# A nanobody against a Saccharibacteria oligoribonuclease

The target is an oligoribonuclease from unclassified Candidatus Saccharibacteria, and the sequence shown may be one domain of it. The binding site combines a stretch of beta sheet with neighbouring helices and loops. The binder is a 125-residue nanobody. All structures and binding effects described here are computed, and none is measured.

Target sequence: MKDFKKARPTKLLWIDLEMTGLDPKKDVILEVAAEVTDFNFKTLGSYEAIIKHSNRKLKNMNEWSLKQHKASGLTEKIQTIGRPEKDVKLELAGFIKGHFGKEPAIIAGNSIHNDRLFITRWWPEIDELLHYRMMDVSSLKIWMQGKHRIEYKKKDVHRAFDDIQASIAEFQYYLEKLKK

Starting nanobody: DVQLVESGGGLVNPGGSLRLSCAASGRSVSDYDMGWFRQAPGKEREFVVAISYSGRIYDAVSLEGRFTISRDNAKNTVYLQINSLRPEDTAVYYCASASSFISSGGGVIPKGAYWGQGTLVTVSS

Computed backbone of the complex, before any changes:
């Protein structure tokens, strides 16, 4: 376990993944979006990529996922501009190291533990760069709903970068409500 | 072959507005990261604004939102709208196309980039 007590965190690594399904043992990562912010939510950097997979792999995902990714246009983009997974891993690792140096990166998002499971399974090199703690907006969502009966009304958007911005906006909304 | 051709530069008065164009060939502007950079005389090339393949917009905080990027997929062209022009905006403006952008420390590093030849914007004092 890395020594966290020497310095407080100054930056967060917001991550959103699109996958072929919900089982990290058999499902794979299709798209990654990442954004680094400070604790005032100022954007310091961003990265995103679509990962190339064989047509056989894409056709083997469950029927629900296949319909969703066809409807969003992701399946077509994987086939046209998808990039080799090893190149995406190297670029993402370079992005993280460029912003965090030797400090472990704390990942953030909604239900971020699910994204972490896929990273641990498929991208252990990336997982090695991450802090063991995660900032999950869903934890605060539960607190706000249960303690204060406050809900955040989220627009229904299904783009990776929109999901990161939506998570940041949701967290900021809760922080504002707690000041009252 | 990927080619990027900037146009629309010229002499403008302070406080004015200008729109630059970047016509692309050899790749679709909707499928790649597209961005604008500038280089003032005697200075390093600096990031201005970019739009990713997914539509995400990145801008340089120091430029205070005066620079807006947009795409016209039908014309395969990317635009830079410059508002409230200042003498310090005088520079050669470059269009770039990349398979990915990697941002670090307030700048953007386009990976696998193709660059246009640039278009000069001069803001008179």

Numbering is sequential along each chain, with no antibody scheme applied. On the target, a strand from Leu44 to Ile50 runs through the site, with Glu31 and Glu35 also in the sheet. Helices supply Lys77, Ile81, Glu91, His99 and Phe161, among others. Every mutation is in the nanobody, and each mutant is compared with the template, meaning the best design so far.

## CDR1 and CDR2

Q: What does p.Asp31Gly do in CDR1?

A: It is expected to hurt. Asp31 forms a salt bridge with target Lys77 and rests against target Ile81. Glycine has no side chain for either role, which may be why the mutant cannot be placed confidently on the target.

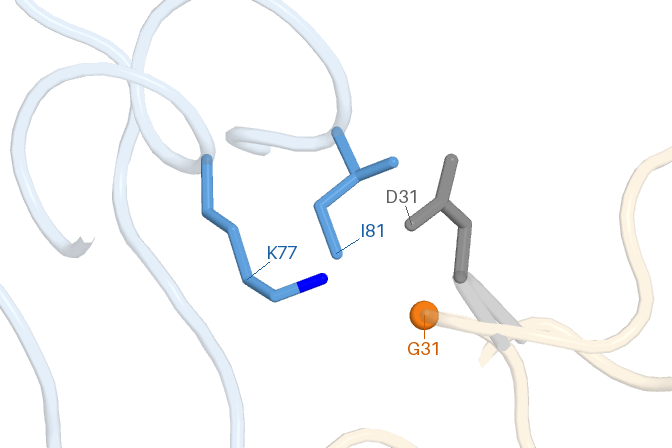
Close-up of p.Asp31Gly laid onto the template's pose, with the old side chain gray, the new residue orange, and target Lys77 and Ile81 blue. Throughout, dashed lines are the polar contacts of just the one model drawn; the text goes by what most predictions agree on, which may be fewer bonds.

Q: How does p.Ser54Leu fare in CDR2?

A: Predicted affinity falls. Ser54 hydrogen-bonds to target Glu48 and lies against target Phe161. Leucine might suit an aromatic neighbour, but it is bulkier and lacks the hydroxyl. No reliable binding pose emerges.

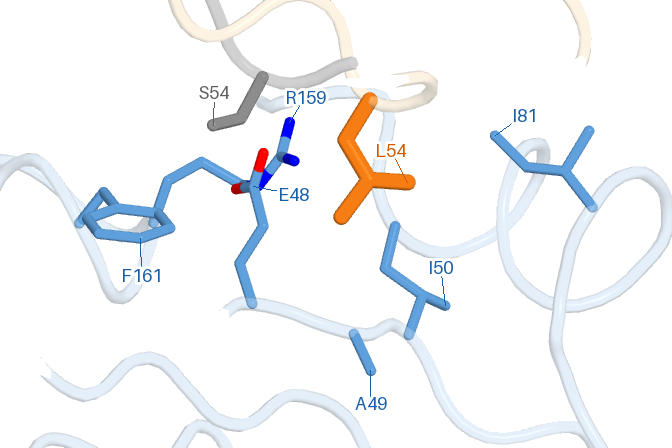
Position 54 in p.Ser54Leu, with target Glu48, Ala49, Ile50, Ile81, Arg159 and Phe161.

## CDR3

Q: What follows from p.Ser103Tyr?

A: The modelled interaction gets stronger, and this mutant becomes the template. Ser103 touches target Gly45 and hydrogen-bonds through its backbone to target His99. Tyr103 instead lies against target Ser46 and forms a backbone-to-backbone hydrogen bond with it, as paired strands do.

Elsewhere, nanobody Ile102 gains contact with target Tyr47, Ser104 bonds to target His99, and Lys111 meets target Glu91. The ring may help settle the whole loop along the strand.

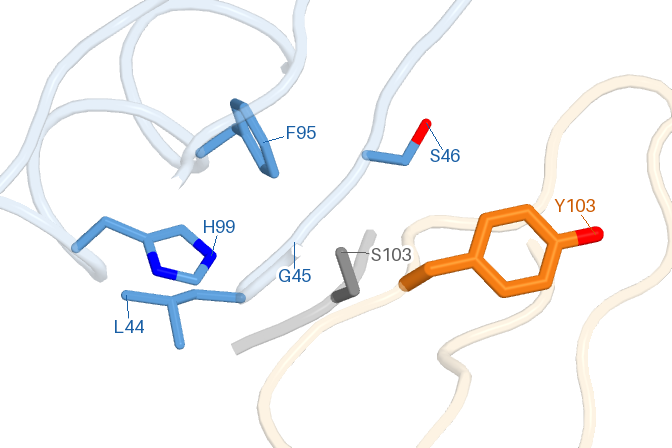
The p.Ser103Tyr mutation beside target Leu44, Gly45, Ser46, Phe95 and His99.

Q: What is the effect of p.Gly107Asn?

A: It is expected to help, so Asn107 joins Tyr103 in the template. Neither residue at position 107 holds a steady contact with the target, so contacts do not explain the gain. Replacing glycine could make the loop less flexible, but that is conjecture.

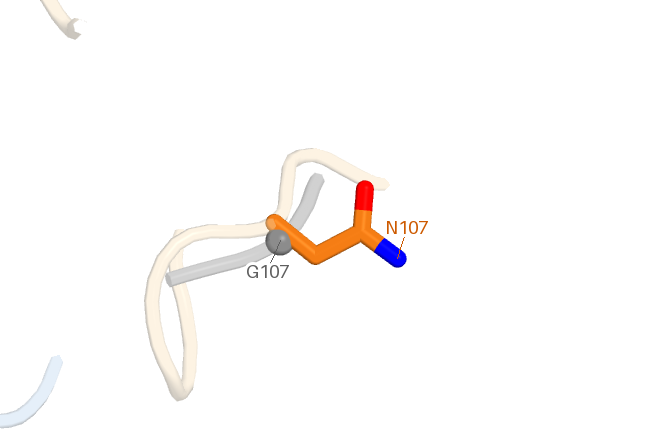
Close-up of p.Gly107Asn, with no target residue near enough to draw.

Q: How does p.Ser99Asn compare?

A: Predicted affinity is about the same, and Ser99 stays. Both side chains rest against Arg83 in a target loop, suggesting that either small polar residue can serve.

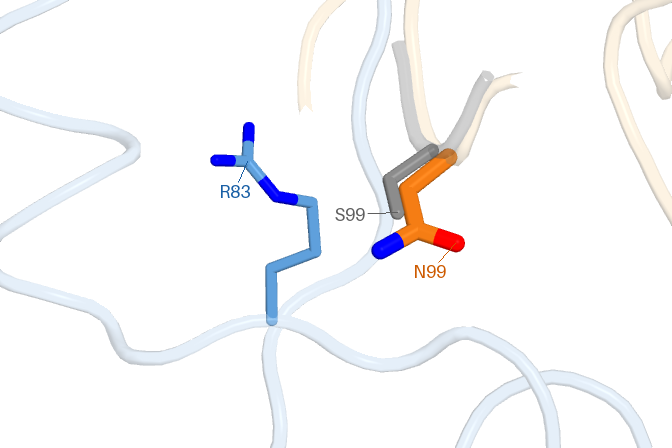
The p.Ser99Asn mutation next to target Arg83.

## CDR2 and the target's sheet

Q: What happens with p.Arg56Ser?

A: The mutant is expected to be a much weaker binder. Arg56 makes a salt bridge with target Glu35, hydrogen-bonds to target Ser46 and lies against target Phe161. Serine still touches Phe161 and finds a hydrogen bond to target Glu48, but loses the other two links. This acidic patch appears to favor arginine's reach and positive charge.

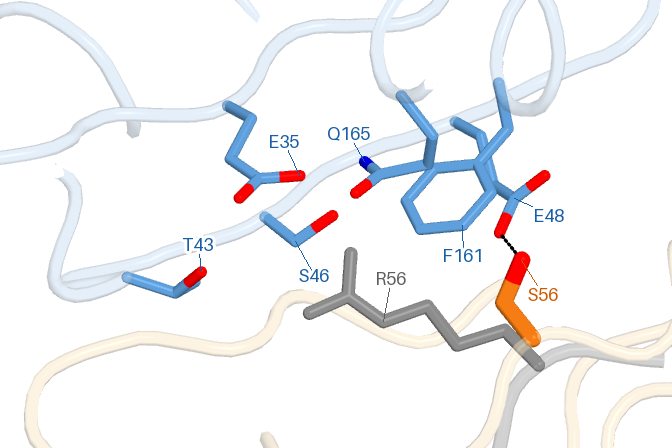
Position 56 in p.Arg56Ser, with target Glu35, Thr43, Ser46, Glu48, Phe161 and Gln165.

Q: How does p.Tyr58Gln perform?

A: It is inferior by the score. Tyr58 presses against target Ser46, whereas glutamine only grazes Ser46 and Thr43. Nanobody Arg56 gains contact with Ser46, but CDR3 loses two hydrogen bonds: Tyr103 to the Ser46 backbone and Ser104 to target His99. The ring may help both loops sit properly.

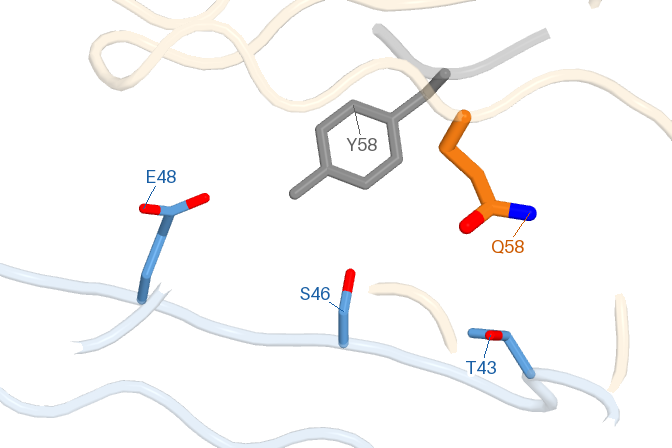
The p.Tyr58Gln mutation near target Thr43, Ser46 and Glu48.

## CDR3 along the target strand

Q: What comes of p.Tyr103Arg?

A: The modelled interaction gets weaker. Arginine keeps the backbone hydrogen bond to target Ser46 but gives up tyrosine's packing against target Gly45 and Ser46. Nanobody Arg56 also loses its bond to Ser46. Backbone pairing alone seems insufficient, and a flat ring probably covers these small residues better.

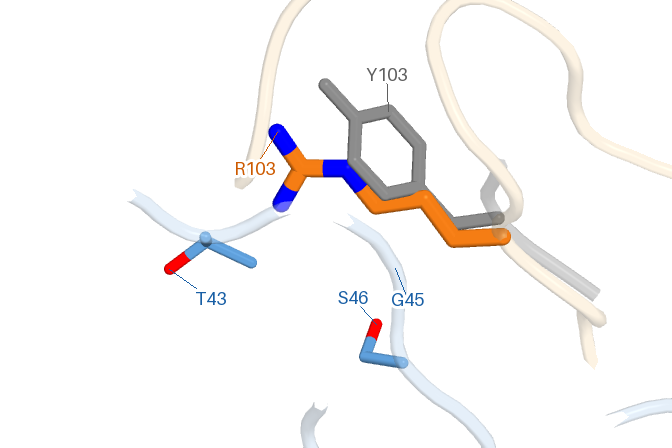
Close-up of p.Tyr103Arg with target Thr43, Gly45 and Ser46.

Q: What does p.Ser100Asp change?

A: Predicted affinity falls sharply. Ser100 hydrogen-bonds to the backbone of target Glu48 and touches target Arg83, while the mutant has no dependable pose. Aspartate cannot donate a hydrogen bond as the serine hydroxyl can, and its charge may be unwelcome near target Glu48 and Glu91, despite Arg83.

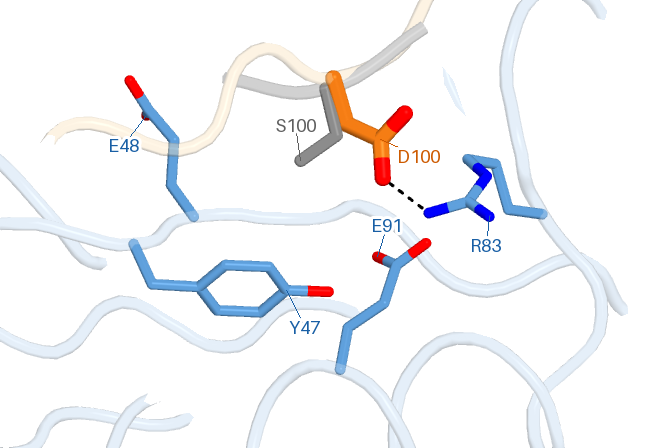
The p.Ser100Asp mutation among target Tyr47, Glu48, Arg83 and Glu91.

Q: What is the outcome of p.Phe101Pro?

A: It is expected to hurt greatly. Phe101 only brushes target Ser46, Tyr47 and Glu48, so direct contacts hardly explain why the mutant's placement becomes uncertain. Proline restricts the backbone and removes its amide hydrogen, which could distort the loop. Loss of the ring may also matter.

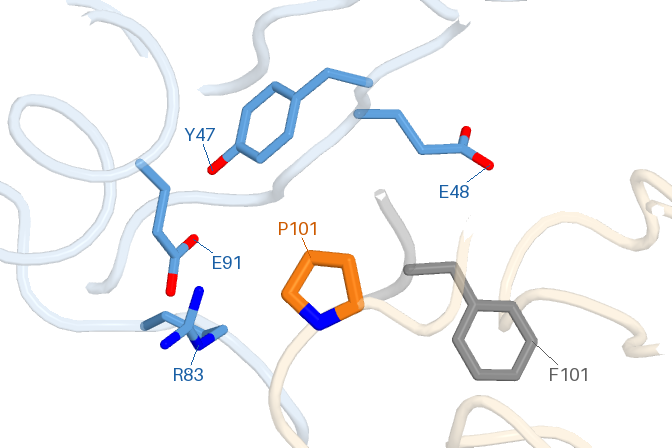
Position 101 in p.Phe101Pro, with target Tyr47, Glu48, Arg83 and Glu91.

## Around target Ser46 and Glu48

Q: How does p.Tyr58Arg fare?

A: This mutant is far inferior by the score. Arginine replaces tyrosine's packing on target Ser46 with a hydrogen bond. Meanwhile, nanobody Arg56 loses its own bond to Ser46, and Tyr103 no longer rests against it. As with glutamine, a flexible polar chain seems a poor substitute for the ring.

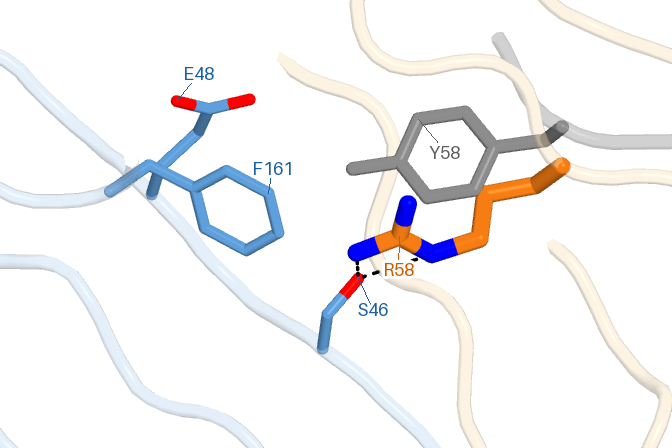
The p.Tyr58Arg mutation beside target Ser46, Glu48 and Phe161.

Q: What results from p.Ser100Leu?

A: A weaker binder is expected. Leucine reaches target Tyr47 but gives up serine's bond to the target Glu48 backbone and its contact with target Arg83. Nanobody Ser99 loses Arg83 too. Together with the aspartate mutant, this suggests that a small, neutral, polar residue fits best.

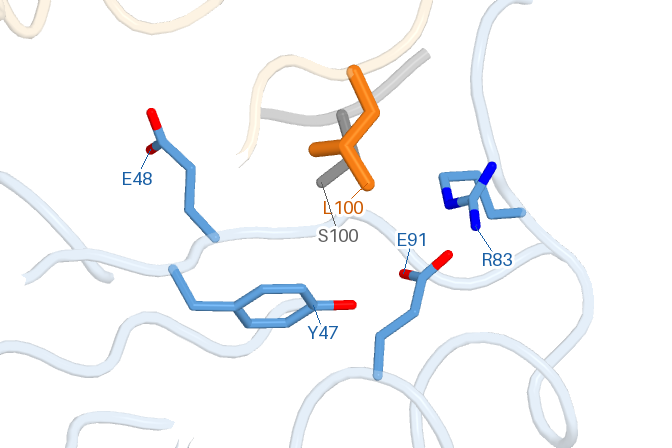
Close-up of p.Ser100Leu with target Tyr47, Glu48, Arg83 and Glu91.

Q: What does p.Ser54Ala do?

A: Predicted affinity falls. The hydrogen bond from Ser54 to target Glu48 disappears, leaving alanine in only faint contact with Glu48 and Phe161. Nanobody Arg56 also slips off target Phe161. Since small alanine and large leucine both fare worse, the hydroxyl is probably what matters.

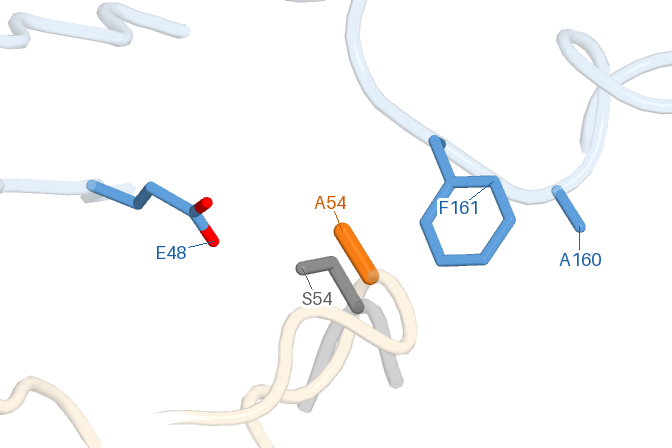
The p.Ser54Ala mutation near target Glu48, Ala160 and Phe161.

## The CDR1 and CDR3 sides of the interface

Q: What follows from p.Ser30Gly in CDR1?

A: The modelled interaction is essentially unchanged, and Ser30 is retained. Both residues hydrogen-bond to target Lys77 through their backbone, so the side chain appears to contribute little.

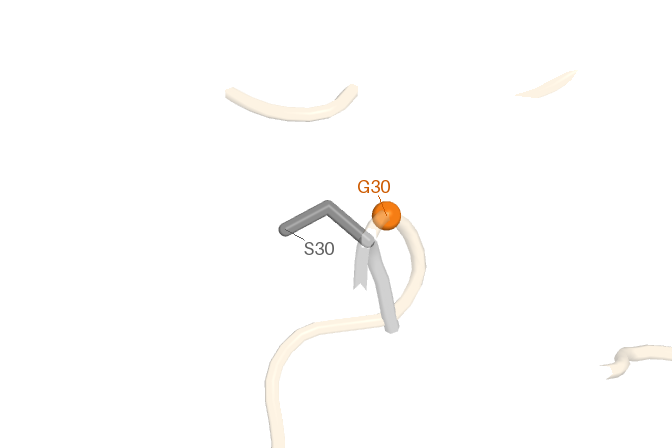
Position 30 in p.Ser30Gly, with no target residue within drawing range.

Q: How does p.Tyr103Lys perform in CDR3?

A: The modelled interaction gets much weaker. Tyr103 covers target Gly45 and Ser46 and pairs with the Ser46 backbone, but the lysine mutant yields no trustworthy pose. Serine, arginine and lysine all trail tyrosine, which points to a preference for the ring.

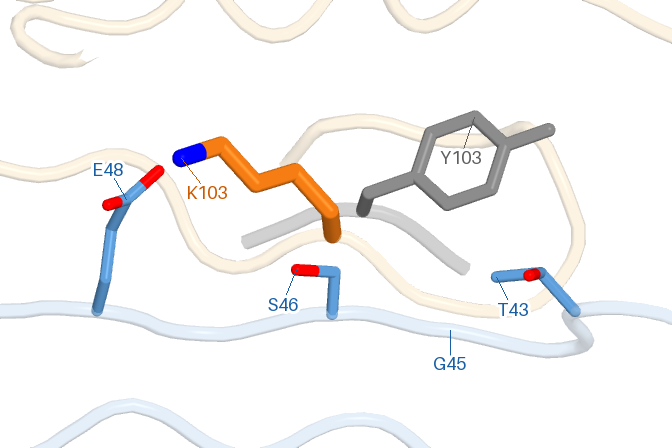
The p.Tyr103Lys mutation with target Thr43, Gly45, Ser46 and Glu48.

Q: What is the effect of p.Asp33Ser in CDR1?

A: Predicted affinity rises markedly, and Ser33 enters the template. Neither residue at position 33 touches the target steadily. Nanobody Ser100 gains contact with target Ala49, while Asp31 moves close to the like-charged target Glu76. The hydrogen bonds from Ser30 to target Lys77 and from Arg56 to target Ser46 are lost.

These shifts do not account for so large a gain. Removing a negative charge may suit this glutamate-rich site, or may let the loops settle differently.

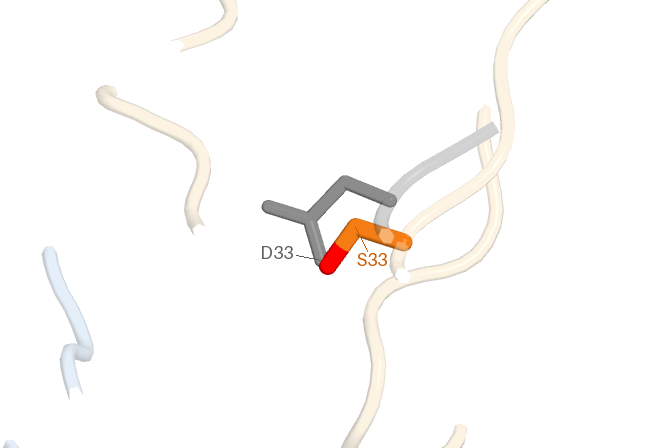
Close-up of p.Asp33Ser, with no target residue close enough to show.

Q: What happens with p.Lys111Asn in CDR3?

A: It is expected to hurt. Lys111 lies against target Glu91, whereas the shorter asparagine scarcely reaches Glu91 or Arg83. Nanobody Ile102 loses its contact with Glu91 as well. Lysine's length, and perhaps its charge, seems to suit this acidic helix residue.

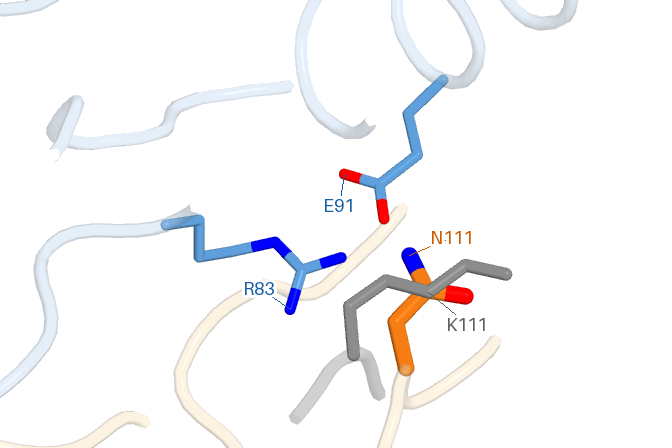
The p.Lys111Asn mutation near target Arg83 and Glu91.

## The whole interface

The best design carries p.Asp33Ser, p.Ser103Tyr and p.Gly107Asn. It is predicted to bind far more strongly than the starting nanobody, and its interface is modelled with confidence.

Final nanobody: DVQLVESGGGLVNPGGSLRLSCAASGRSVSDYSMGWFRQAPGKEREFVVAISYSGRIYDAVSLEGRFTISRDNAKNTVYLQINSLRPEDTAVYYCASASSFIYSGGNVIPKGAYWGQGTLVTVSS

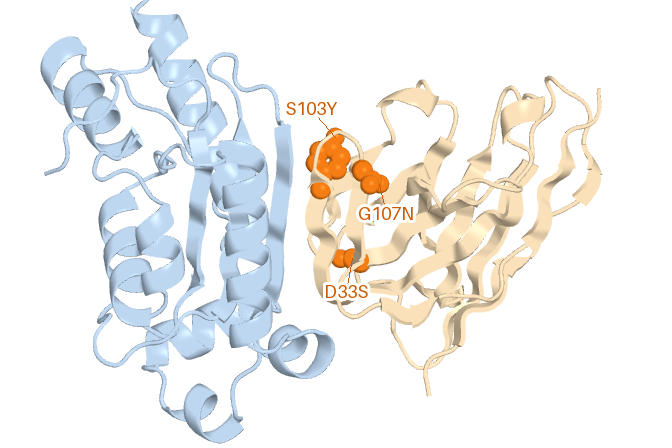
The final complex, with the target pale blue, the nanobody pale orange, and side chains that differ from the start as orange spheres.

The predictions favor a binder that covers the target's strand with aromatic rings. Nanobody Tyr58 and Tyr103 both lie on target Ser46, and Tyr103 also pairs with its backbone. Tyr53, never mutated here, spans target Glu48 to Ile50 and hydrogen-bonds to target Glu31.

Around that core, the predictions favor complementary polar groups: a hydroxyl at 54 for target Glu48, arginine at 56 for target Glu35, aspartate at 31 for target Lys77, and lysine at 111 beside target Glu91. Serine is preferred at 100. Ser33 and Asn107 are favored without steady target contact, while positions 30 and 99 tolerate the substitutions tried.

The models argue against flexible polar or basic chains in place of Tyr58 or Tyr103, proline at 101, aspartate at 33 or 100, leucine at 100, and nonpolar residues at 54. They also disfavor shortening the charged side chains at 31, 56 and 111 to neutral ones.